# Mutations in a minibinder directed at a Pseudonocardia core-binding domain protein

Target sequence: MTVRPAPARPVAPAPRPPATPDVAAVLGPFVAWLASREPYEGLRRRQVRVVERFLRWAAADRGDPRTRRERFESEIGVGGTAEAQAVGSALDRLAEHRRILAIAPFLDD

Starting binder sequence: SLAELYKKIANLAKSPSEYKLGKKYLRKFYKEYIKYTWPKYTEKQLKSLAKKFINKRVKNPKDRKFVIKFISLFIEIFMMA

The predicted pose of the binder on its target:
């Protein structure tokens, strides 16, 4: 994967890198699904940013997967109720999408 | 990974008919307790509900044990999300 048109070091830190293959594999289908569910672009973009941040954090996380979301919400130290609710709402949508994906292989018969 | 867990579930069945039985009851359980009630239940609660649900509906002890294990593995996948 090439960094676009990344200058030679030592330069200012590069912009946020492209998602890793693991993150992209989850994020791409989520973005497509969210577009079909949430018509308001501003909200969609905010929720995608939260989900991407979570997926990047989770890719580096070595803790118990069952507590991963709770630990993420705690670690980012959200500064208020509204911000916490926005993060929770975005992660709820990720969970909803994953629920749909989890049962899909078993619906044919 | 999720793919490995799906493969593990498929490999629990020793025949196509056993796999079909597992899928049948998984779909019934999912519709009853998962599709519209998330996030009401923990993993432990879902596994307990699955056991009760299957014990009421599946009389053959071998089939019952198989179906409970089948659904329990699905719940593990579901909770990894």
């Amino acid at each position: 994967m090439t960094v676009r048109p990344a200058p030679a070091r030592p330069v200012a830190p590069a912009p946020r890198p492209p998602a890793t293959p693991d993150v992209a594999a989850v994020l791409g289908p989520f973005v497509a699904w969210l577009a079909s569910r949430e018509p308001y672009e501003g909200l969609r973009r905010r929720q995608v940013r939260v989900v991407e941040r979570f997926l990047r954090w989770a890719a580096a996380d070595r803790g118990d997967p069952r507590t991963r979301r709770e630990r993420f919400e705690s670690e980012i130290g959200v500064g208020g109720t509204a911000e916490a609710q926005a993060v929770g709402s975005a992660l709820d949508r990720l969970a909803e999408h994953r629920r749909i994906l989890a049962i899909a292989p078993f619906l044919d018969d | 990974s999720l793919a490995e867990l799906y493969k593990k579930i498929a490999n629990l069945a020793k025949s196509p008919s056993e796999y079909k039985l597992g899928k049948k009851y998984l779909r019934k359980f999912y519709k009853e307790y998962i599709k519209y009630t998330w996030p009401k239940y923990t993993e432990k609660q879902l596994k307990s509900l699955a056991k009760k649900f299957i014990n009421k509906r599946v009389k053959n002890p071998k089939d019952r044990k198989f179906v409970i294990k089948f659904i329990s593995l699905f719940i593990e996948i579901f909770m990894m999300a």

The target came from a Pseudonocardia core-binding (CB) domain-containing protein. The 81-residue starting binder lay against a largely helical stretch near its C-terminus, where hydrophobic target residues Ala102, Ile103, Phe106 and Leu107 were flanked by Arg98 and Arg99 on one side and Asp108 and Asp109 on the other. All structures and binding effects described here were computed, not measured.

## Round 1: phenylalanine in place of Trp38, asparagine in place of Phe74

Binder loop residue Trp38 rested against target Ala95 and Arg99, and Phe74, in binder helix 4, against target Ala102, Ile103 and Phe106. The double variant's predicted affinity decreased. No reliable complex emerged, and neither mutation could be blamed individually.

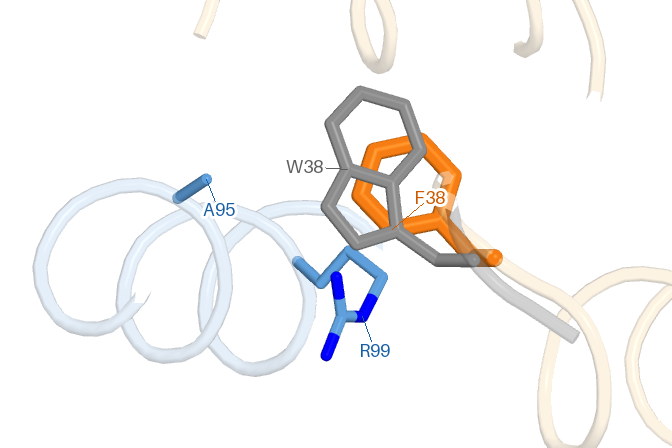
Phenylalanine (orange) in place of Trp38 (gray), overlaid on the earlier pose beside target Ala95 and Arg99 (blue). In every panel, a dashed line is a polar contact in that particular model; the discussion ignores those that don't recur across predictions.

## Round 2: glutamate in place of Lys35

Lys35, in a binder loop, had no persistent target contact. The glutamate variant and the working design were predicted to bind about equally, so lysine stayed. Glu35 also lacked a steady partner, although binder Glu43 gained a salt bridge to target Arg66.

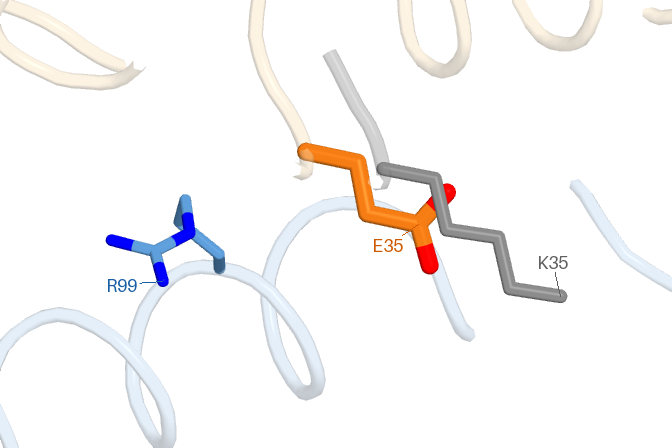
Glutamate in place of Lys35, with target Arg99.

## Round 3: tryptophan in place of Phe74

Binder Phe74 faced the hydrophobic patch of target Ala102, Ile103 and Phe106. The tryptophan variant was expected to show weaker binding than the working design. Its placement was uncertain; the larger ring may have crowded the patch.

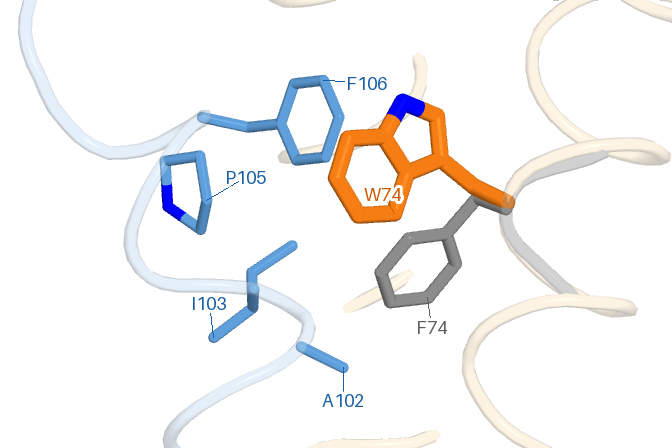
Tryptophan in place of Phe74, overlaid on the earlier pose beside target Ala102, Ile103, Pro105 and Phe106.

## Round 4: glutamate in place of Phe74

The same binder phenylalanine touched only nonpolar target residues. The sequence containing glutamate was computed to bind more loosely. It gave no dependable pose, plausibly because burying a carboxylate strips away water without supplying a compensating partner.

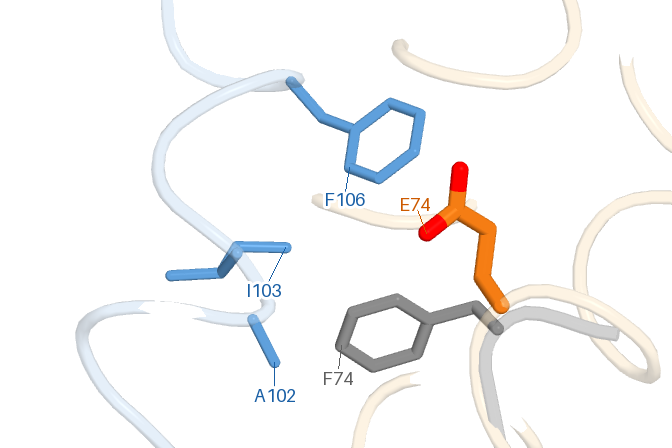
Glutamate in place of Phe74, overlaid on the earlier pose beside target Ala102, Ile103 and Phe106.

## Round 5: glutamate in place of Phe70

Phe70, one turn earlier in binder helix 4, leaned on target Phe106. In predicted binding, glutamate made the binder inferior to the working design. The complex was poorly defined, and a charge probably suited this aromatic neighborhood badly.

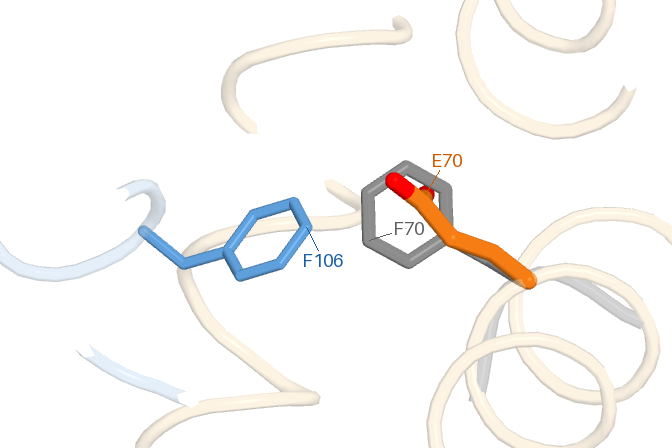
Glutamate in place of Phe70, overlaid on the earlier pose beside target Phe106.

## Round 6: glutamate in place of Tyr6

Tyr6, in binder helix 1, hydrogen-bonded to the target backbone at Leu101 and Ala102 and touched target Pro105 and Phe106. With glutamate there, modelled binding was roughly maintained, and tyrosine was kept. The pose shifted and Glu6 held no steady contact, suggesting that the tyrosine's interactions were dispensable in this design.

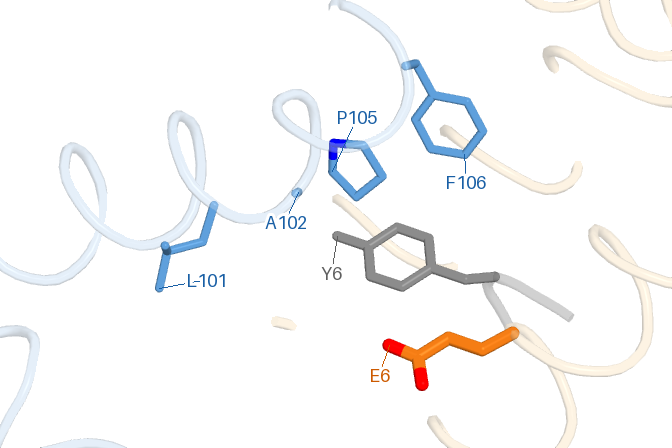
Glutamate in place of Tyr6, with target Leu101, Ala102, Pro105 and Phe106.

## Round 7: isoleucine in place of Phe74

Binder Phe74 still lay against target Ala102, Ile103 and Phe106. The isoleucine variant's predicted affinity increased greatly, and it became the working design.

Ile74 touched target Ile103 and Phe106 in a shifted pose. Binder Tyr19 now reached target Phe106, and binder Leu26 and Tyr30 reached target Leu107. Binder Tyr6 and Leu26 left target Pro105 and Ile103, respectively, and binder Arg27 lost its hydrogen bond to the target Phe106 backbone. A smaller, still hydrophobic side chain may have let the helices settle better, a combination that neither tryptophan nor glutamate offered.

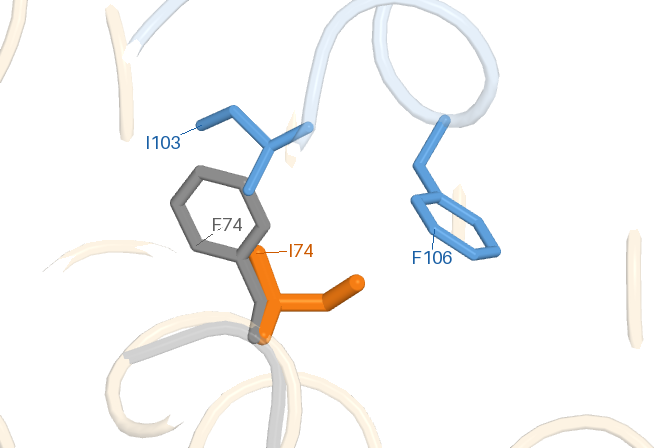
Isoleucine in place of Phe74, with the old binder overlaid on the new pose beside target Ile103 and Phe106.

## Round 8: leucine in place of Ile77, glutamine in place of Phe78

In binder helix 4, Ile77 touched target Ala102 and Ile103, while Phe78 covered target Arg99, Ile100 and Ile103. Against the working design, the variant was predicted to bind far more weakly.

Leu77 met target Phe106 instead. Gln78 hydrogen-bonded to the target Arg99 backbone but missed Ile100. Binder Tyr36 and Ala81 also lost their contacts with target Arg37 and Arg99, respectively. Reduced hydrophobic coverage was a possible cause, though this round did not separate the mutations.

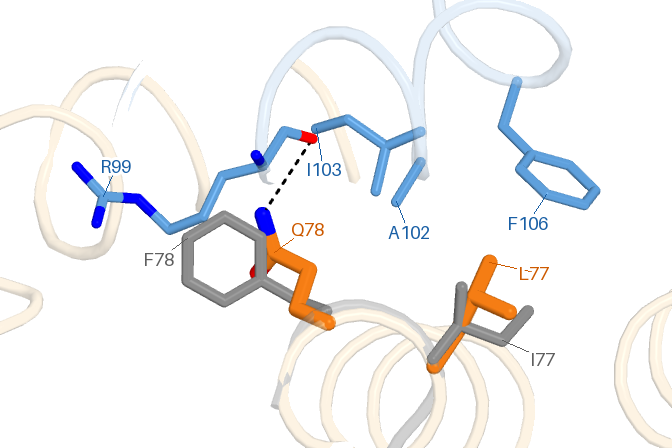
Leucine and glutamine in place of Ile77 and Phe78, with the old binder overlaid on the new pose beside target Arg99, Ala102, Ile103 and Phe106.

## Round 9: glutamate in place of Met79

Met79, late in binder helix 4, only grazed target Arg99. The glutamate variant was expected to show much weaker binding than the working design. It could not be placed reliably, and methionine's marginal contact did not explain so large an effect.

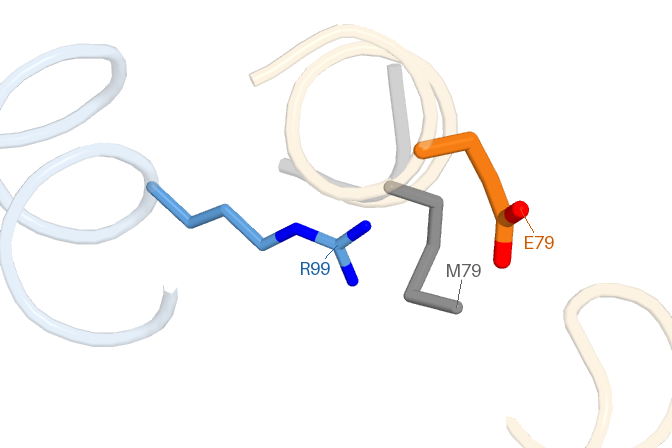
Glutamate in place of Met79, overlaid on the earlier pose beside target Arg99.

## Round 10: glutamine in place of Phe78

Binder Phe78 spanned target Arg99, Ile100 and Ile103. The sequence containing glutamine alone was computed to bind far more loosely. Gln78 made a backbone hydrogen bond to target Arg99 but again missed Ile100. Binder Tyr36 left target Arg37, and binder Ala81 lost its hydrogen bond to target Arg99. This mutation thus sufficed without Leu77, probably because an amide could not reproduce the ring's packing.

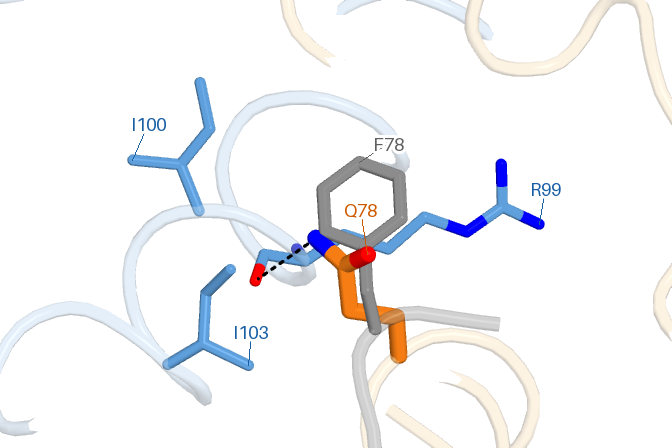
Glutamine in place of Phe78, with target Arg99, Ile100 and Ile103.

## Round 11: threonine in place of Phe70, arginine in place of Ala81

Binder Phe70 now only brushed target Phe106, while the binder's terminal Ala81 touched target Arg99 and made a backbone hydrogen bond to it. In predicted binding, the pair made the binder far inferior to the working design. No trustworthy pose resulted. Lost aromatic bulk or repulsion from the target's arginines could have contributed.

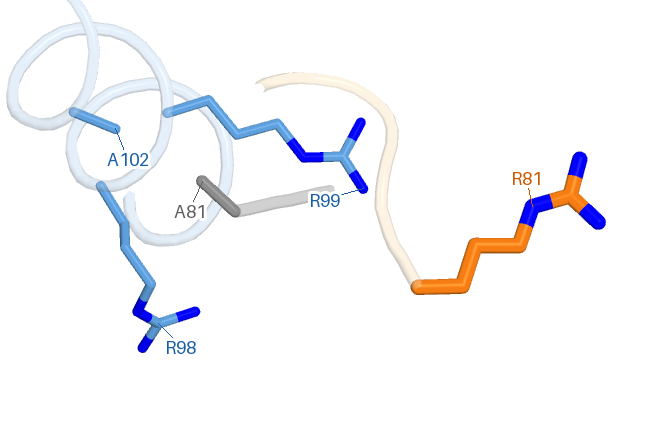
Arginine in place of Ala81, overlaid on the earlier pose beside target Arg98, Arg99 and Ala102.

## Round 12: lysine in place of Tyr36

Binder loop residue Tyr36 rested on target Arg37. With lysine there, modelled binding was enhanced, and the mutation was carried forward. Lys36 had no lasting target contact, but binder Phe78 and Met79 gained backbone hydrogen bonds to target Arg99, so the benefit may have been indirect.

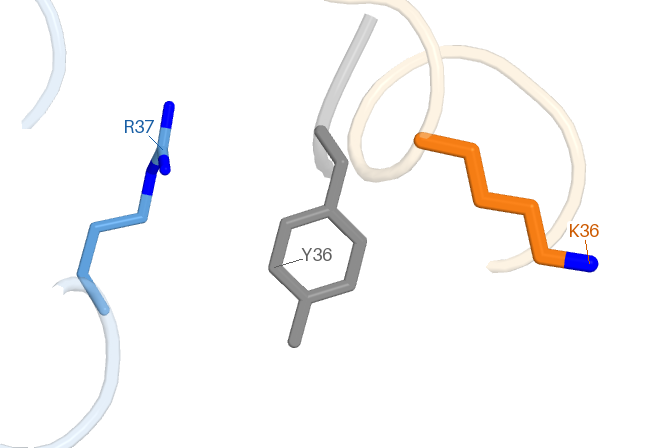
Lysine in place of Tyr36, with target Arg37.

## Round 13: glutamate in place of Lys35

Binder Lys35, now beside Lys36, still lacked a steady target partner. The glutamate variant's predicted affinity decreased. Glu35 gained a backbone hydrogen bond to target Arg37, so the contacts left the decline unexplained.

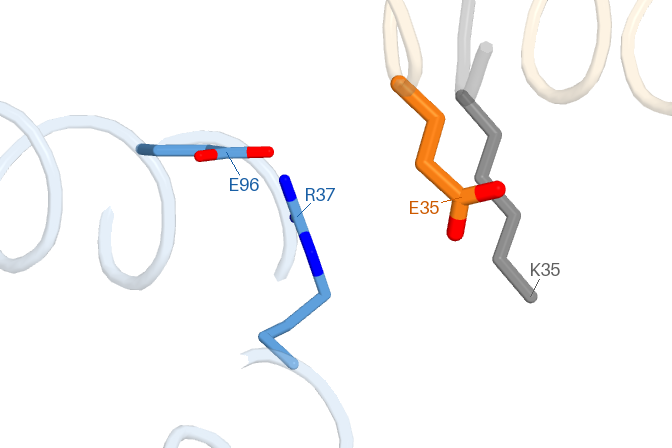
Glutamate in place of Lys35, with target Arg37 and Glu96.

## Round 14: isoleucine in place of Phe78

Binder Phe78 combined its backbone hydrogen bond to target Arg99 with packing against target Arg99, Ile100 and Ile103. Compared with the working design, the variant was predicted to bind much more weakly. Ile78 missed target Ile100, binder Trp38 left target Glu96, and binder Met79 lost its hydrogen bond. Isoleucine, although hydrophobic, was apparently too short here.

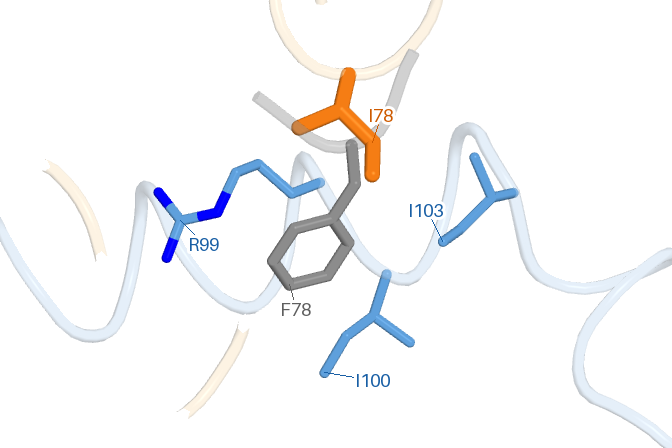
Isoleucine in place of Phe78, with target Arg99, Ile100 and Ile103.

## Round 15: tryptophan in place of Leu26

Leu26, in binder helix 2, touched target Phe106 and Leu107. The tryptophan variant was expected to show weaker binding than the working design. Trp26 additionally reached target Ile103, and binder Ile77 reached target Phe106. However, binder Phe78 left target Ile100 and binder Met79 lost its hydrogen bond, suggesting that the added bulk disturbed helix 4.

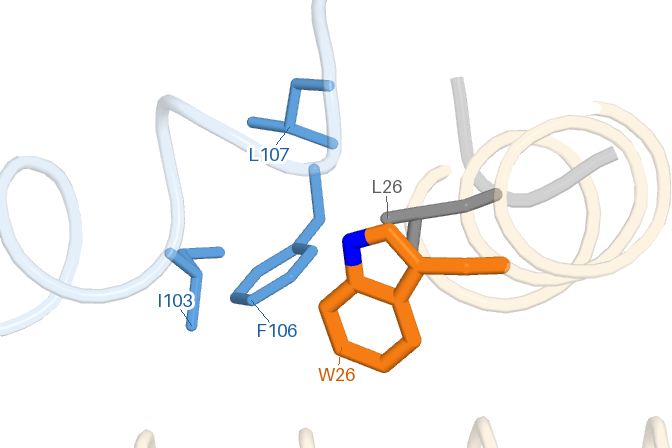
Tryptophan in place of Leu26, with target Ile103, Phe106 and Leu107.

## Round 16: tryptophan in place of Phe78

Binder Phe78 lay across target Arg99, Ile100 and Ile103. The sequence containing tryptophan was computed to bind far more loosely. Trp78 kept those partners and the backbone hydrogen bond, so the contacts offered no explanation; the larger ring may have fitted less comfortably.

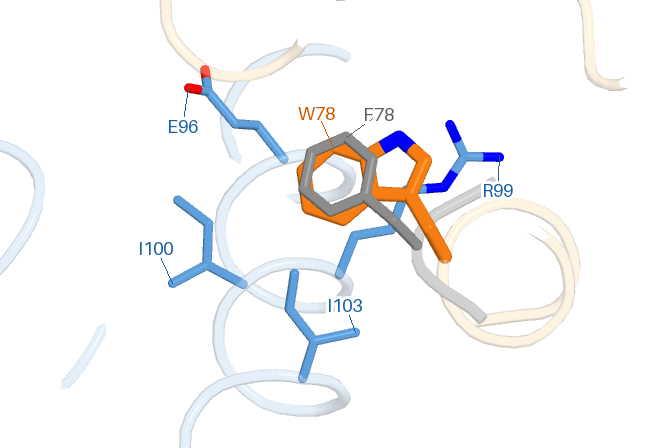
Tryptophan in place of Phe78, with target Glu96, Arg99, Ile100 and Ile103.

## Round 17: glutamate in place of Lys35, tyrosine in place of Lys36

Neither binder lysine steadily engaged the target. In predicted binding, the pair made the binder superior to the working design, and both mutations were kept. Glu35 formed a backbone hydrogen bond to target Arg37, against which the restored Tyr36 packed.

The two may have cooperated around the arginine. Context seemed to matter, since glutamate had been unfavorable beside Lys36, and neutral beside Tyr36 before Ile74 was introduced.

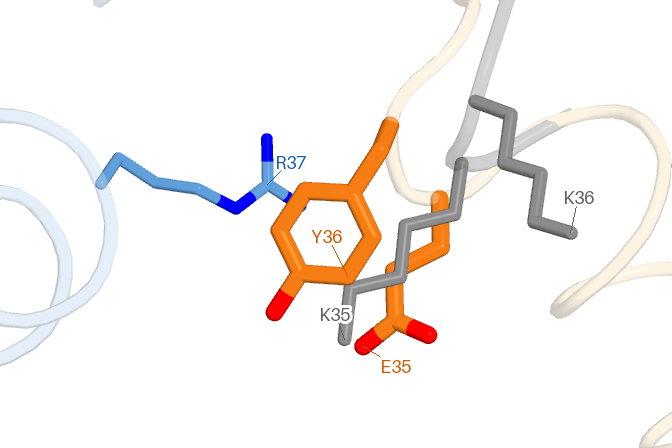
Glutamate and tyrosine in place of Lys35 and Lys36, with target Arg37.

## Round 18: phenylalanine in place of Ile77

Binder Ile77 sat against target Ala102 and Ile103. With phenylalanine there, modelled binding was sharply reduced. No convincing arrangement emerged, perhaps because the ring needed more room than the opposing helix allowed.

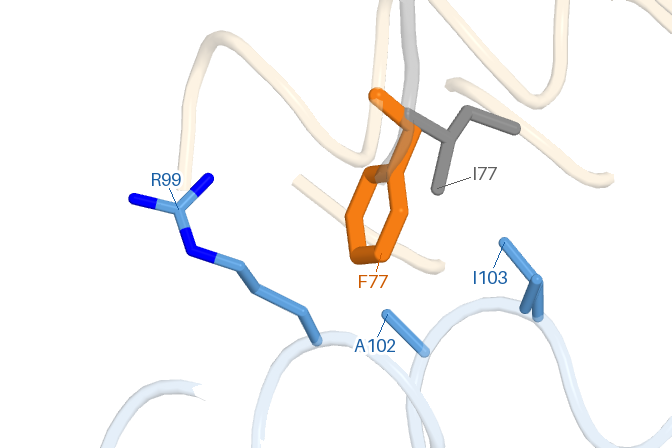
Phenylalanine in place of Ile77, overlaid on the earlier pose beside target Arg99, Ala102 and Ile103.

## Round 19: glutamate in place of Phe78

Binder Phe78 still covered target Arg99, Ile100 and Ile103. The glutamate variant's predicted affinity decreased greatly. Its pose was unreliable; any attraction to the arginine presumably failed to offset placing a charge against the isoleucines.

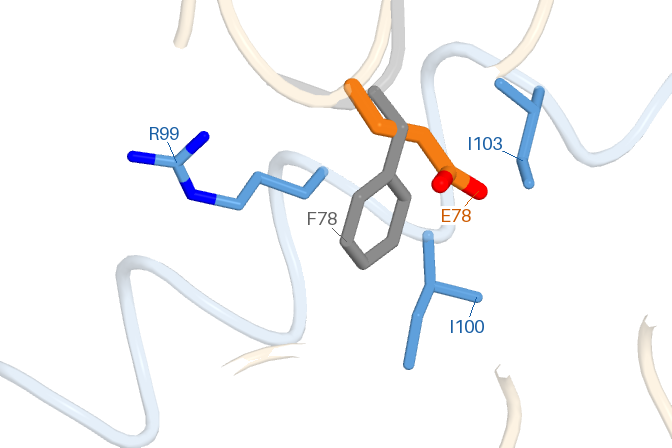
Glutamate in place of Phe78, overlaid on the earlier pose beside target Arg99, Ile100 and Ile103.

## Final design: glutamate in place of Lys35, isoleucine in place of Phe74

The round 17 variant ranked best overall and was predicted to bind far better than the starting design.

Final binder sequence: SLAELYKKIANLAKSPSEYKLGKKYLRKFYKEYIEYTWPKYTEKQLKSLAKKFINKRVKNPKDRKFVIKFISLIIEIFMMA

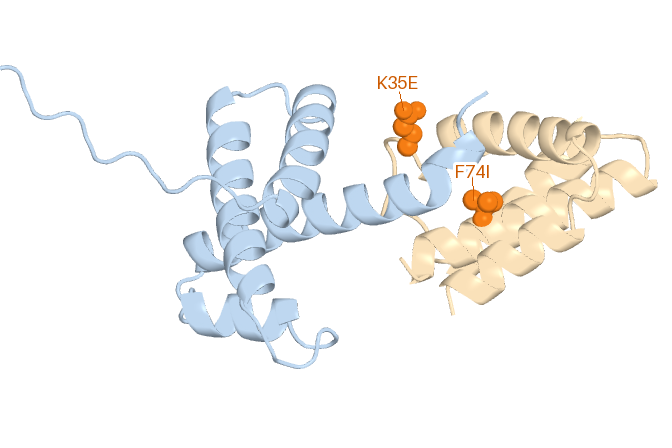
The final complex, with the target pale blue, the binder pale orange and side chains differing from the start as orange spheres.

## What the predictions favored

The predictions favored closely fitted hydrophobic side chains along binder helix 4: compact isoleucine at 74 against target Ile103 and Phe106, isoleucine at 77 against target Ala102 and Ile103, and phenylalanine at 78 across target Arg99, Ile100 and Ile103. Binder Tyr6, Ile9, Tyr19, Leu26 and Tyr30 extended the cover around target Phe106 and Leu107, though not all were tested. At the edges, binder Arg27 paired with target Asp109, and binder Glu35 and Tyr36 were favored together beside target Arg37.

The predictions argued against extra bulk at binder positions 26, 74 and 77, against glutamate at 70, 74 and 79, and against every replacement tried for Phe78, whether smaller, larger, polar or charged.